# Editing a nanobody against a bacterial PPC domain-containing protein

Target, possibly one domain of the full protein: MLIGRLPHKGDLLGGLTAAAVEGGVKAGLIQVIGSLERARLAFYDQRARRYREFSLDTPLEITAGLGNISLKDGTPFVHLHLSLADQEGAMTGGHAVAGCTVFAAEYAIIPLAGTTPVRVHDETTGLFLWERERYGSGPASELPADIQRALFIP

Starting nanobody: QVQLQESGGGLVQAGGSLRLSCTASGRIFSIKAVGWFRQAPGKEREFVATVSTKYISTDYADSVKGRFTISRDNAKNTVYLQMNSLKPEDTAVYYCAASRLMFAWFEDEMDYWGQGTQVTVSS

Backbone model:
């Protein structure tokens, strides 16, 4: 498991991607909490089959940042969703894109063994999805011991 | 109930500019997007532009990108459409529309409509 904090004023996705690359992680889980100086988020419009971006230029709390790491076009790709609170306590959220400026953020990256998910274009949804529907199905005893211990730690 | 009132339409020569206004009144707290649609004679009503009432988010039809700018003044509950470099094909009735959805592009996603204002671009 990798834990750390992101650079002040750095890009949230850029920092998480760098941490994953430096740790040699091609498949993994991400959690992140902290605060941002601003955010840029996207919403997938399922009818139009495209992302719609929106921004908030205000201090924000990351109350939940959840994501995964997989391959897209041969490189590690961070897929992250955020739940954010502003100074009035109003909540918003969405798909994180470049343009989230870190004030202070702490992350955990849990590497996963086995077949690495690869994102490919999916004609049904218009999204880039994992090529297989299932990865690592079956008894936990079929997983590497270090991954099995990581999944089990309270 | 929400009421939308358009203004600023008129006759202009090609290459000219107009600014449309849409003022909202009534129970506007649930409105998350305000936009503009237009309908030329004999054609279906089509999307022009939209702006979020809360966030920094705008969108435009491809046919107007770079020429039209949508903006808002929340203190006045007013949305503006600045139309520059107007062409004869921009001639239409322009309707203000409002949605409870933050992202709305389709006519059937709009909950409230204005009565429309005529824009005529002469060559």
């Amino acid at each position: 498991m990798l834990i750390g904090r992101l650079p002040h004023k750095g890009d949230l996705l850029g920092g998480l991607t760098a941490a994953a690359v430096e740790g040699g992680v091609k498949a993994g889980l991400i959690q992140v909490i902290g605060s941002l100086e601003r955010a840029r988020l996207a919403f997938y419009d399922q009818r139009a089959r495209r992302y719609r971006e929106f921004s908030l230029d205000t201090p924000l709390e990351i109350t939940a940042g959840l994501g995964n790491i997989s391959l897209k076009d041969g490189t590690p790709f961070v897929h992250l969703h955020l739940s954010l609170a502003d100074q009035e306590g109003a909540m918003t959220g969405g798909h994180a894109v470049a343009g989230c400026t870190v004030f202070a953020a702490e992350y955990a990256i849990i590497p996963l063994a086995g077949t690495t998910p690869v994102r490919v274009h999916d004609e049904t949804t218009g999204l880039f999805l994992w090529e297989r529907e299932r990865y690592g199905s079956g008894p936990a005893s079929e997983l590497p011991a270090d991954i099995q211990r990581a999944l089990f730690i309270p | 109930q929400v009421q939308l009132q358009e203004s600023g339409g008129g006759l202009v020569q090609a290459g000219g500019s107009l600014r449309l206004s849409c003022t909202a009144s009534g129970r506007i707290f649930s409105i998350k997007a305000v936009g503009w649609f237009r309908q030329a004679p004999g054609k279906e009503r089509e999307f022009v532009a939209t702006v979020s009432t809360k966030y920094i988010s705008t969108d435009y039809a491809d046919s107007v990108k770079g020429r039209f700018t949508i903006s808002r003044d929340n203190a006045k509950n007013t949305v503006y459409l600045q139309m520059n470099s107007l062409k004869p094909e921009d001639t239409a009735v322009y309707y203000c529309a409002a949605s409870r959805l933050m992202f709305a592009w389709f006519e059937d996603e709009m909950d409230y409509w204005g009565q429309g204002t005529q824009v005529t671009v002469s060559s």

The site centred on target strands carrying Phe43, Asp45, Arg50, Arg52 and Phe54, with Arg47 in an adjoining loop. The nanobody approached it with CDR2 and CDR3, offering hydrophobic side chains to the phenylalanines and acids to the arginines. Residues are numbered sequentially along each chain, not by an antibody scheme.

All structures and binding changes here were computed, and none was measured. Each mutant was made from, and compared with, the best design so far, called the reference.

## Mutant 1

In this binder, p.Asp108Ala was predicted to reduce binding sharply. CDR3 Asp108 had formed a salt bridge with target Arg47, which alanine cannot do. No reliable pose emerged, suggesting that the charge pair helped anchor the loop. The edit was dropped.

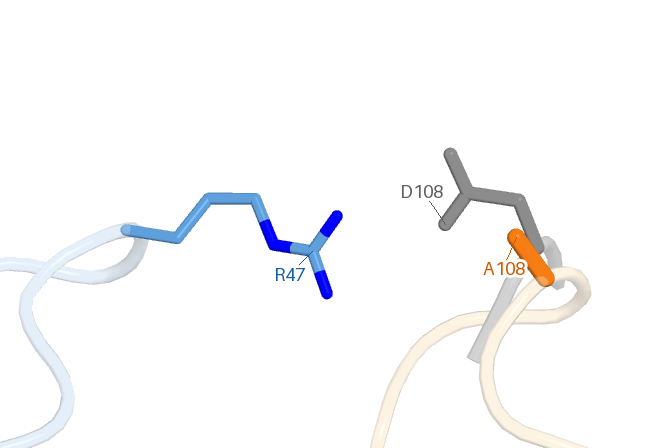
The p.Asp108Ala edit near Arg47, with the old side chain in gray, the new one in orange and the target in blue. Only one of the repeated predictions is pictured each time, with dashes for its possible hydrogen bonds; the text goes by what most predictions agree on, which may be fewer bonds.

## Mutant 2

When p.Met102Ile and p.Phe103Trp were introduced, the computed verdict for binding was impairment. In CDR3, Met102 had rested against target Phe54, and Phe103 against Phe43, Arg52 and Phe54. Added branching or bulk may have fitted this patch poorly, but the pose was too uncertain to tell. Neither edit was kept.

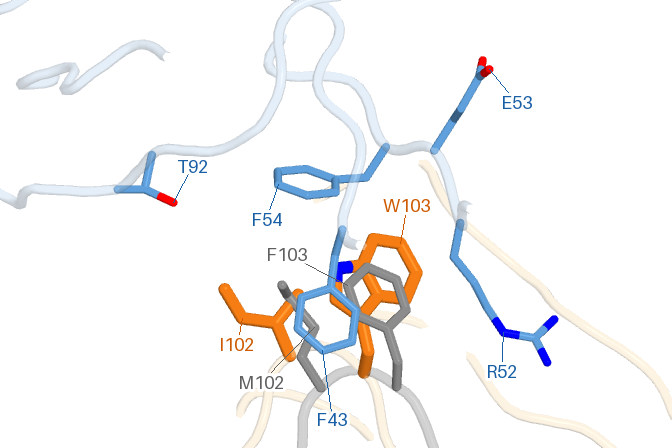
The p.Met102Ile and p.Phe103Trp edits with target Phe43, Arg52 and Phe54.

## Mutant 3

The p.Phe106Tyr mutant's affinity was estimated to be far higher than that of the reference. CDR3 Phe106 had simply leaned on target Arg47. Tyrosine kept that contact, packed against Asp45, and hydrogen-bonded to Asp45 and the Ala48 backbone. Its hydroxyl probably supplied what these polar groups needed without sacrificing the ring.

CDR2 contacts changed too: Lys54 gained salt bridges with target Asp86 and Glu88, and Tyr55 a hydrogen bond to Asp86. Binder Tyr55 and Met102 left target Phe54, and Ser57 lost its bond to the target Glu53 backbone. This mutant became the reference.

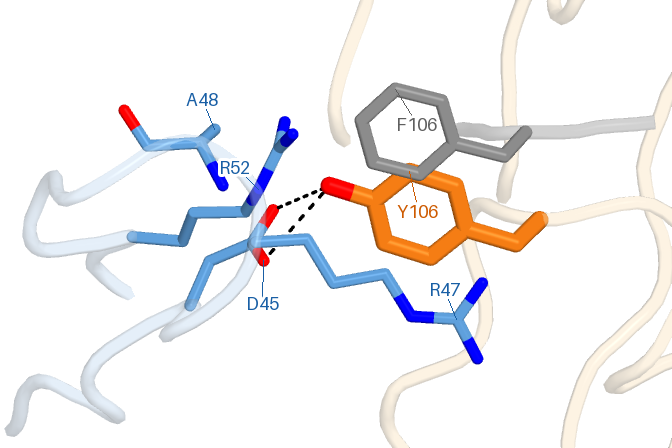
The p.Phe106Tyr edit with target Asp45, Arg47 and Ala48.

## Mutant 4

With p.Tyr55Met in place, predicted binding fell. CDR2 Tyr55 had touched target Leu56 and Thr92 and hydrogen-bonded to Asp86. Methionine lay against Phe54 and Leu56 without that bond, and binder Lys54 lost both salt bridges. The new packing apparently did not cover these losses, so Tyr55 stayed.

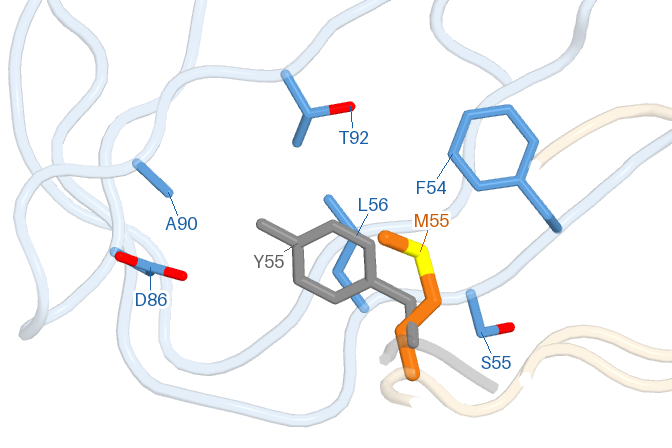
The p.Tyr55Met edit with target Phe54, Leu56, Asp86 and Thr92.

## Mutant 5

For p.Trp105Ser, the model returned impaired binding. CDR3 Trp105 had spanned target Phe43, Asp45 and Arg52, whereas serine made only a hydrogen bond to Arg52. CDR2 regained some starting contacts but lost those with target Asp86 and Glu88. A small polar group seemed a poor substitute for the broad indole, and Trp105 was retained.

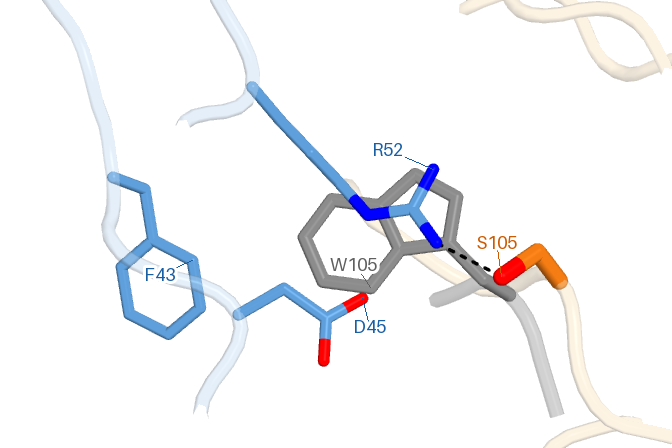
The p.Trp105Ser edit with target Phe43, Asp45 and Arg52.

## Mutant 6

The mutant carrying p.Tyr55Leu and p.Phe103Leu appeared, in the model, to bind more strongly than the reference. Leu55 packed against target Phe54 and Leu56, giving up the Thr92 contact and Asp86 hydrogen bond, and binder Lys54 lost its salt bridges. Leu103 touched target Phe43 and Phe54, as phenylalanine had.

Methionine at 55 had made much the same trade and fared worse, so the contacts did not explain the gain. Leucine's shape may have suited either position. Both edits entered the reference.

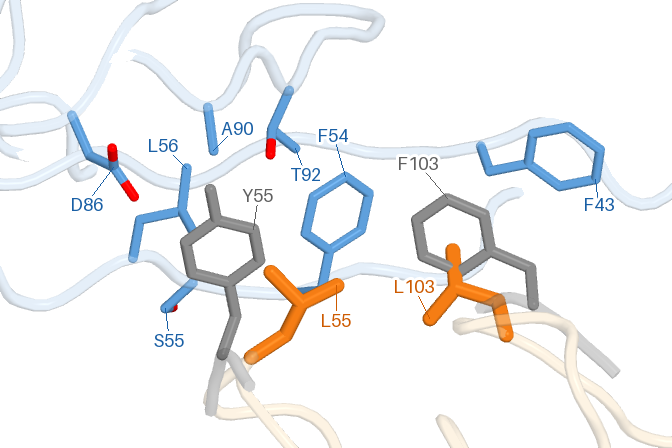
The p.Tyr55Leu and p.Phe103Leu edits with target Phe43, Phe54, Leu56 and Asp86.

## Mutant 7

In this binder, p.Phe29Ser with p.Lys54Arg did not appreciably alter predicted binding. CDR1 position 29 had no stable target contact before or after. CDR2 Lys54 had none in this reference either, and arginine only grazed target Ala90. Neither edit was carried forward.

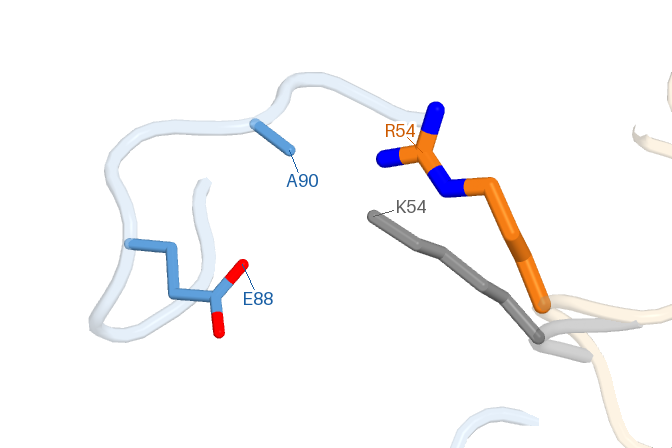
The p.Lys54Arg edit with target Glu88 and Ala90.

## Mutant 8

When p.Lys54Arg and p.Asp59Asn were introduced, the predicted result was severe impairment. CDR2 Asp59 had formed salt bridges with target Arg50 and Arg52, but neutral asparagine kept only a hydrogen bond to Arg52. New links from binder Arg54 to target Asp86, and from binder Trp105 to target Asp45, did not compensate. Since Arg54 had been tolerated in mutant 7, the lost negative charge was the likelier cause. Both edits were discarded.

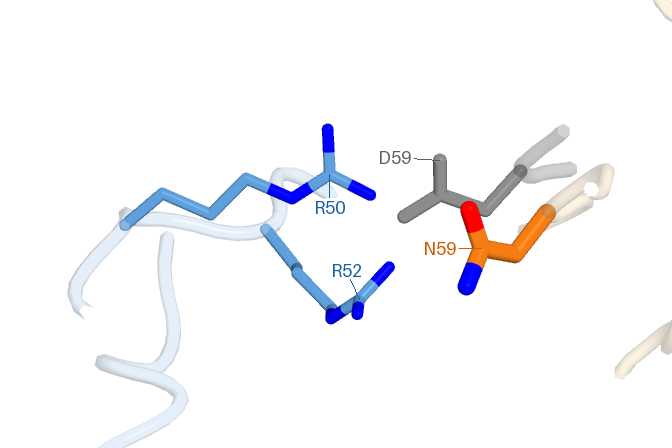
The p.Asp59Asn edit with target Arg50 and Arg52.

## Mutant 9

Affinity with p.Leu55Lys and p.Leu103Phe was estimated to be lower than that of the reference. Lys55 made no lasting contact where leucine had met target Phe54 and Leu56, and binder Ile56 lost touch with target Asp57. Phe103 kept leucine's partners. A charge plausibly suited the hydrophobic patch poorly, although the edit at 103 could also have contributed. The reference stood.

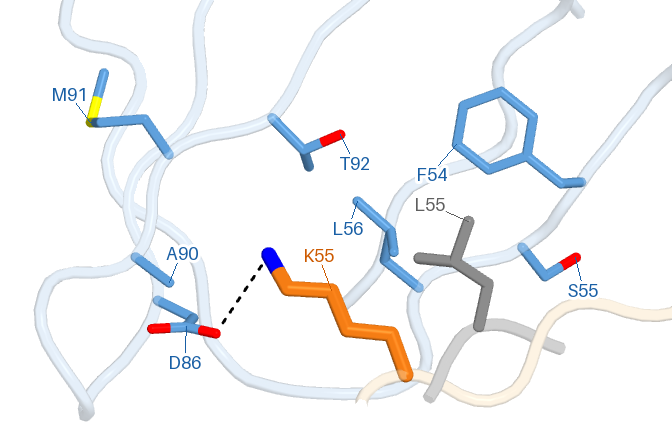
The p.Leu55Lys edit with target Phe54, Leu56 and Asp86.

## Mutant 10

With p.Ile56Asp and p.Asp108Arg in place, modelled binding fell steeply. CDR2 Ile56 had packed against target Ser55 and Asp57, with a backbone-to-backbone hydrogen bond to Ser55, while Asp108 had paired with target Arg47. The mutant had no dependable pose. Each edit could have brought like charges together, at Asp57 and Arg47 respectively, and neither was kept.

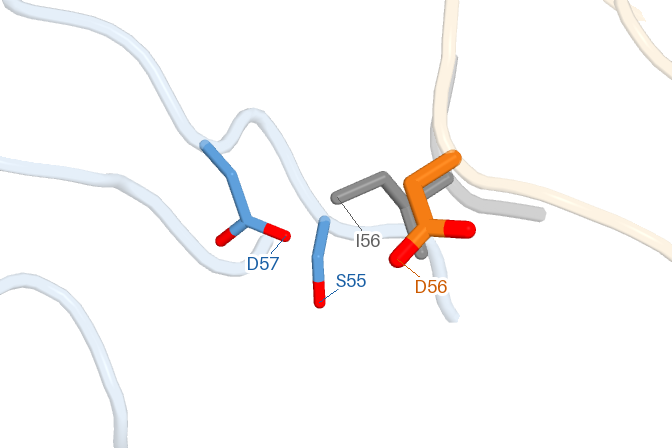
The p.Ile56Asp edit with target Ser55 and Asp57.

## Mutant 11

For p.Leu55Phe with p.Asp108Glu, the model indicated impaired binding. Phe55 kept target Leu56 but lost Phe54, which binder Met102 now touched. Glu108 preserved the salt bridge to target Arg47. Either a ring lacking tyrosine's hydroxyl or the longer acid could have fitted less well. The reference was unchanged.

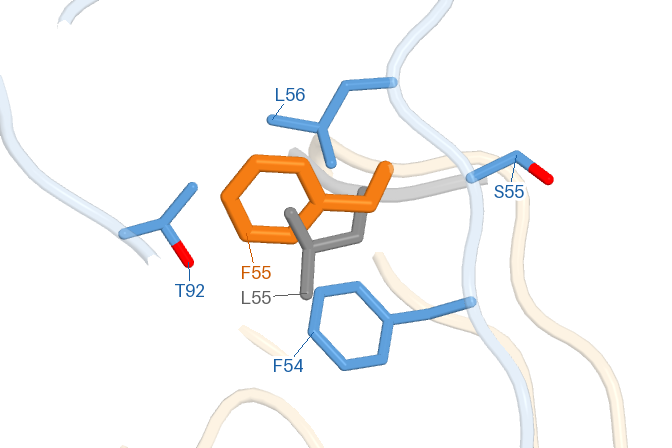
The p.Leu55Phe edit with target Phe54 and Leu56.

## Mutant 12

The p.Ile56Phe mutant seemed, by prediction, to bind less strongly than the reference. Phenylalanine kept the backbone bond to target Ser55 and the packing against Ser55 and Asp57, so the contacts offered no explanation. The ring may have been too bulky here. Ile56 stayed.

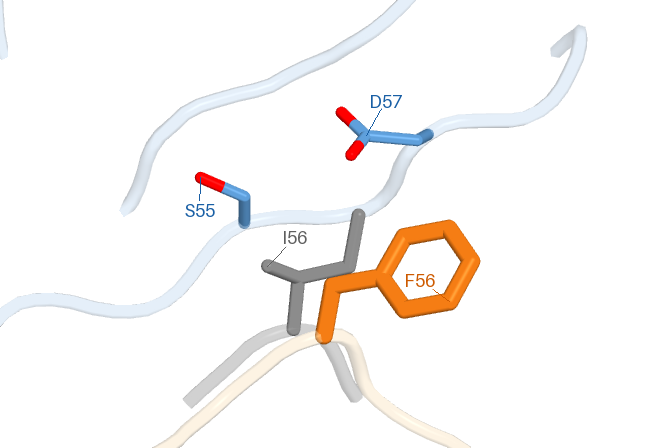
The p.Ile56Phe edit with target Ser55 and Asp57.

## Mutant 13

In this binder, p.Ile56Val with p.Leu103Phe reduced predicted binding. The shorter valine held on to target Ser55 but no longer reached Asp57. Phe103 again touched target Phe43 and Phe54. As in mutant 9, restoring it accompanied a loss, but its effect was not isolated. Both edits were dropped.

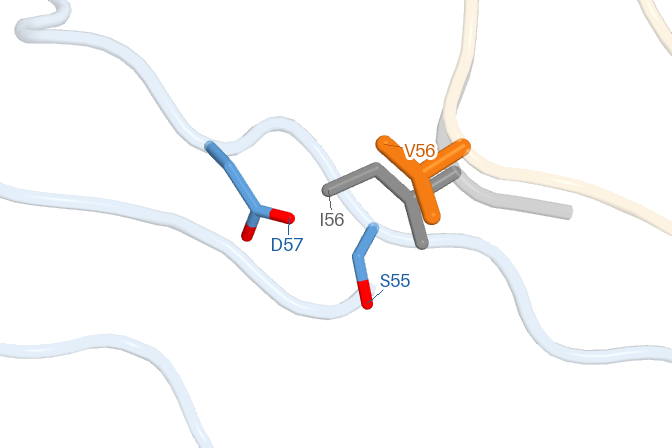
The p.Ile56Val edit with target Ser55 and Asp57.

## Mutant 14

When p.Trp105Glu and p.Tyr106Phe were introduced, the computed verdict was a large impairment. Trp105 had covered target Phe43 and Arg52, and Tyr106 had hydrogen-bonded to target Asp45 and Ala48. No trustworthy pose remained. Mutants 3 and 5 suggested that losing the hydroxyl and the indole both mattered. The reference stood.

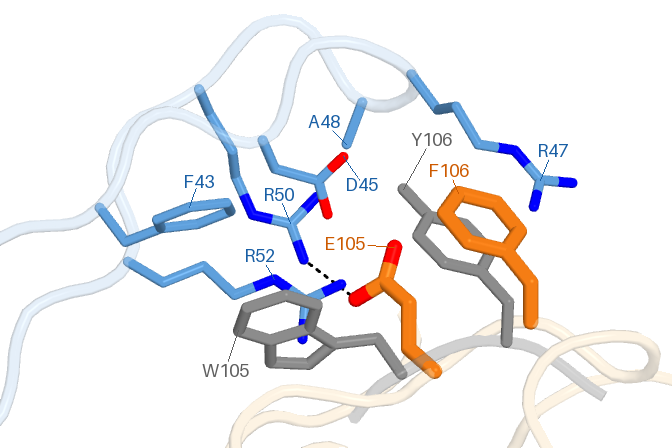
The p.Trp105Glu and p.Tyr106Phe edits with target Phe43, Asp45, Arg47, Ala48 and Arg52.

## Mutant 15

Affinity with p.Leu55Tyr and p.Ile56Leu was estimated to be higher than that of the reference. Tyr55 left target Phe54, packed against Leu56, Thr58 and Asp86, and hydrogen-bonded to Asp86. Binder Leu56 made none of isoleucine's contacts, but neighbouring Ser57 now bonded to the target Ser55 backbone. Binder Lys54 recovered its salt bridges with target Asp86 and Glu88. CDR2 may have settled more favorably against these acids, though neither edit alone could be credited. Both were kept.

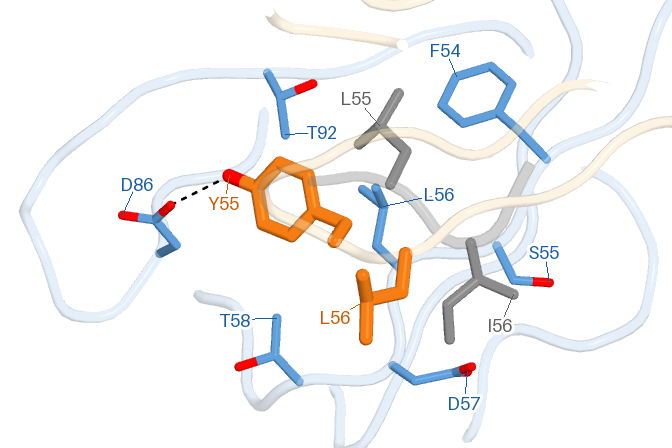
The p.Leu55Tyr and p.Ile56Leu edits with target Phe54, Ser55, Leu56, Thr58 and Asp86.

## The final design

Mutant 15 was the best overall, with a confidently modelled interface and far better predicted binding than the start. Its net edits were p.Ile56Leu, p.Phe103Leu and p.Phe106Tyr.

Final nanobody: QVQLQESGGGLVQAGGSLRLSCTASGRIFSIKAVGWFRQAPGKEREFVATVSTKYLSTDYADSVKGRFTISRDNAKNTVYLQMNSLKPEDTAVYYCAASRLMLAWYEDEMDYWGQGTQVTVSS

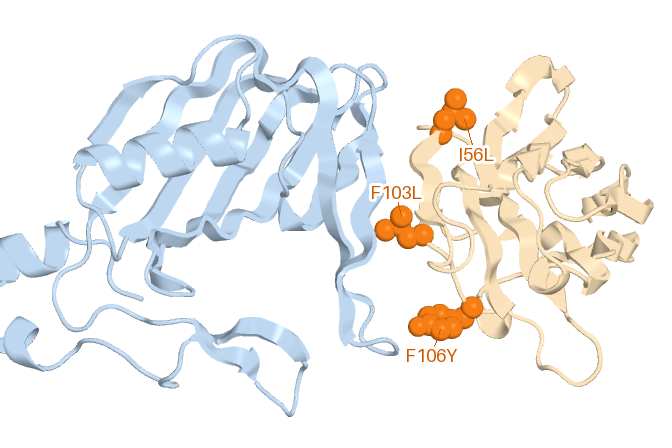
The final complex, with the target in pale blue, the binder in pale orange and side chains differing from the start as orange spheres.

## What this target wants

The predictions favored acids facing the target's arginines: binder Asp108 at Arg47 and Asp59 at Arg52. In the final model, framework Asp62 paired with target Arg50, with binder Lys65 an untested like charge nearby.

In CDR3, they favored tyrosine at 106 for hydrogen bonds to target Asp45 and Ala48, and a broad tryptophan at 105 over target Phe43 and Arg52. Hydrophobic Met102 and Leu103 covered target Phe54, though leucine's advantage was never isolated. In CDR2, the best combination placed Lys54 and Tyr55 against the target's Asp86 and Glu88 patch, alongside leucine at 56.

The predictions argued against removing the charge at binder position 59 or 108, the indole at 105 or the hydroxyl at 106, and against methionine at 55 or phenylalanine at 56. Lysine at 55 and aspartate at 56 also fared poorly, but were tried only alongside other edits.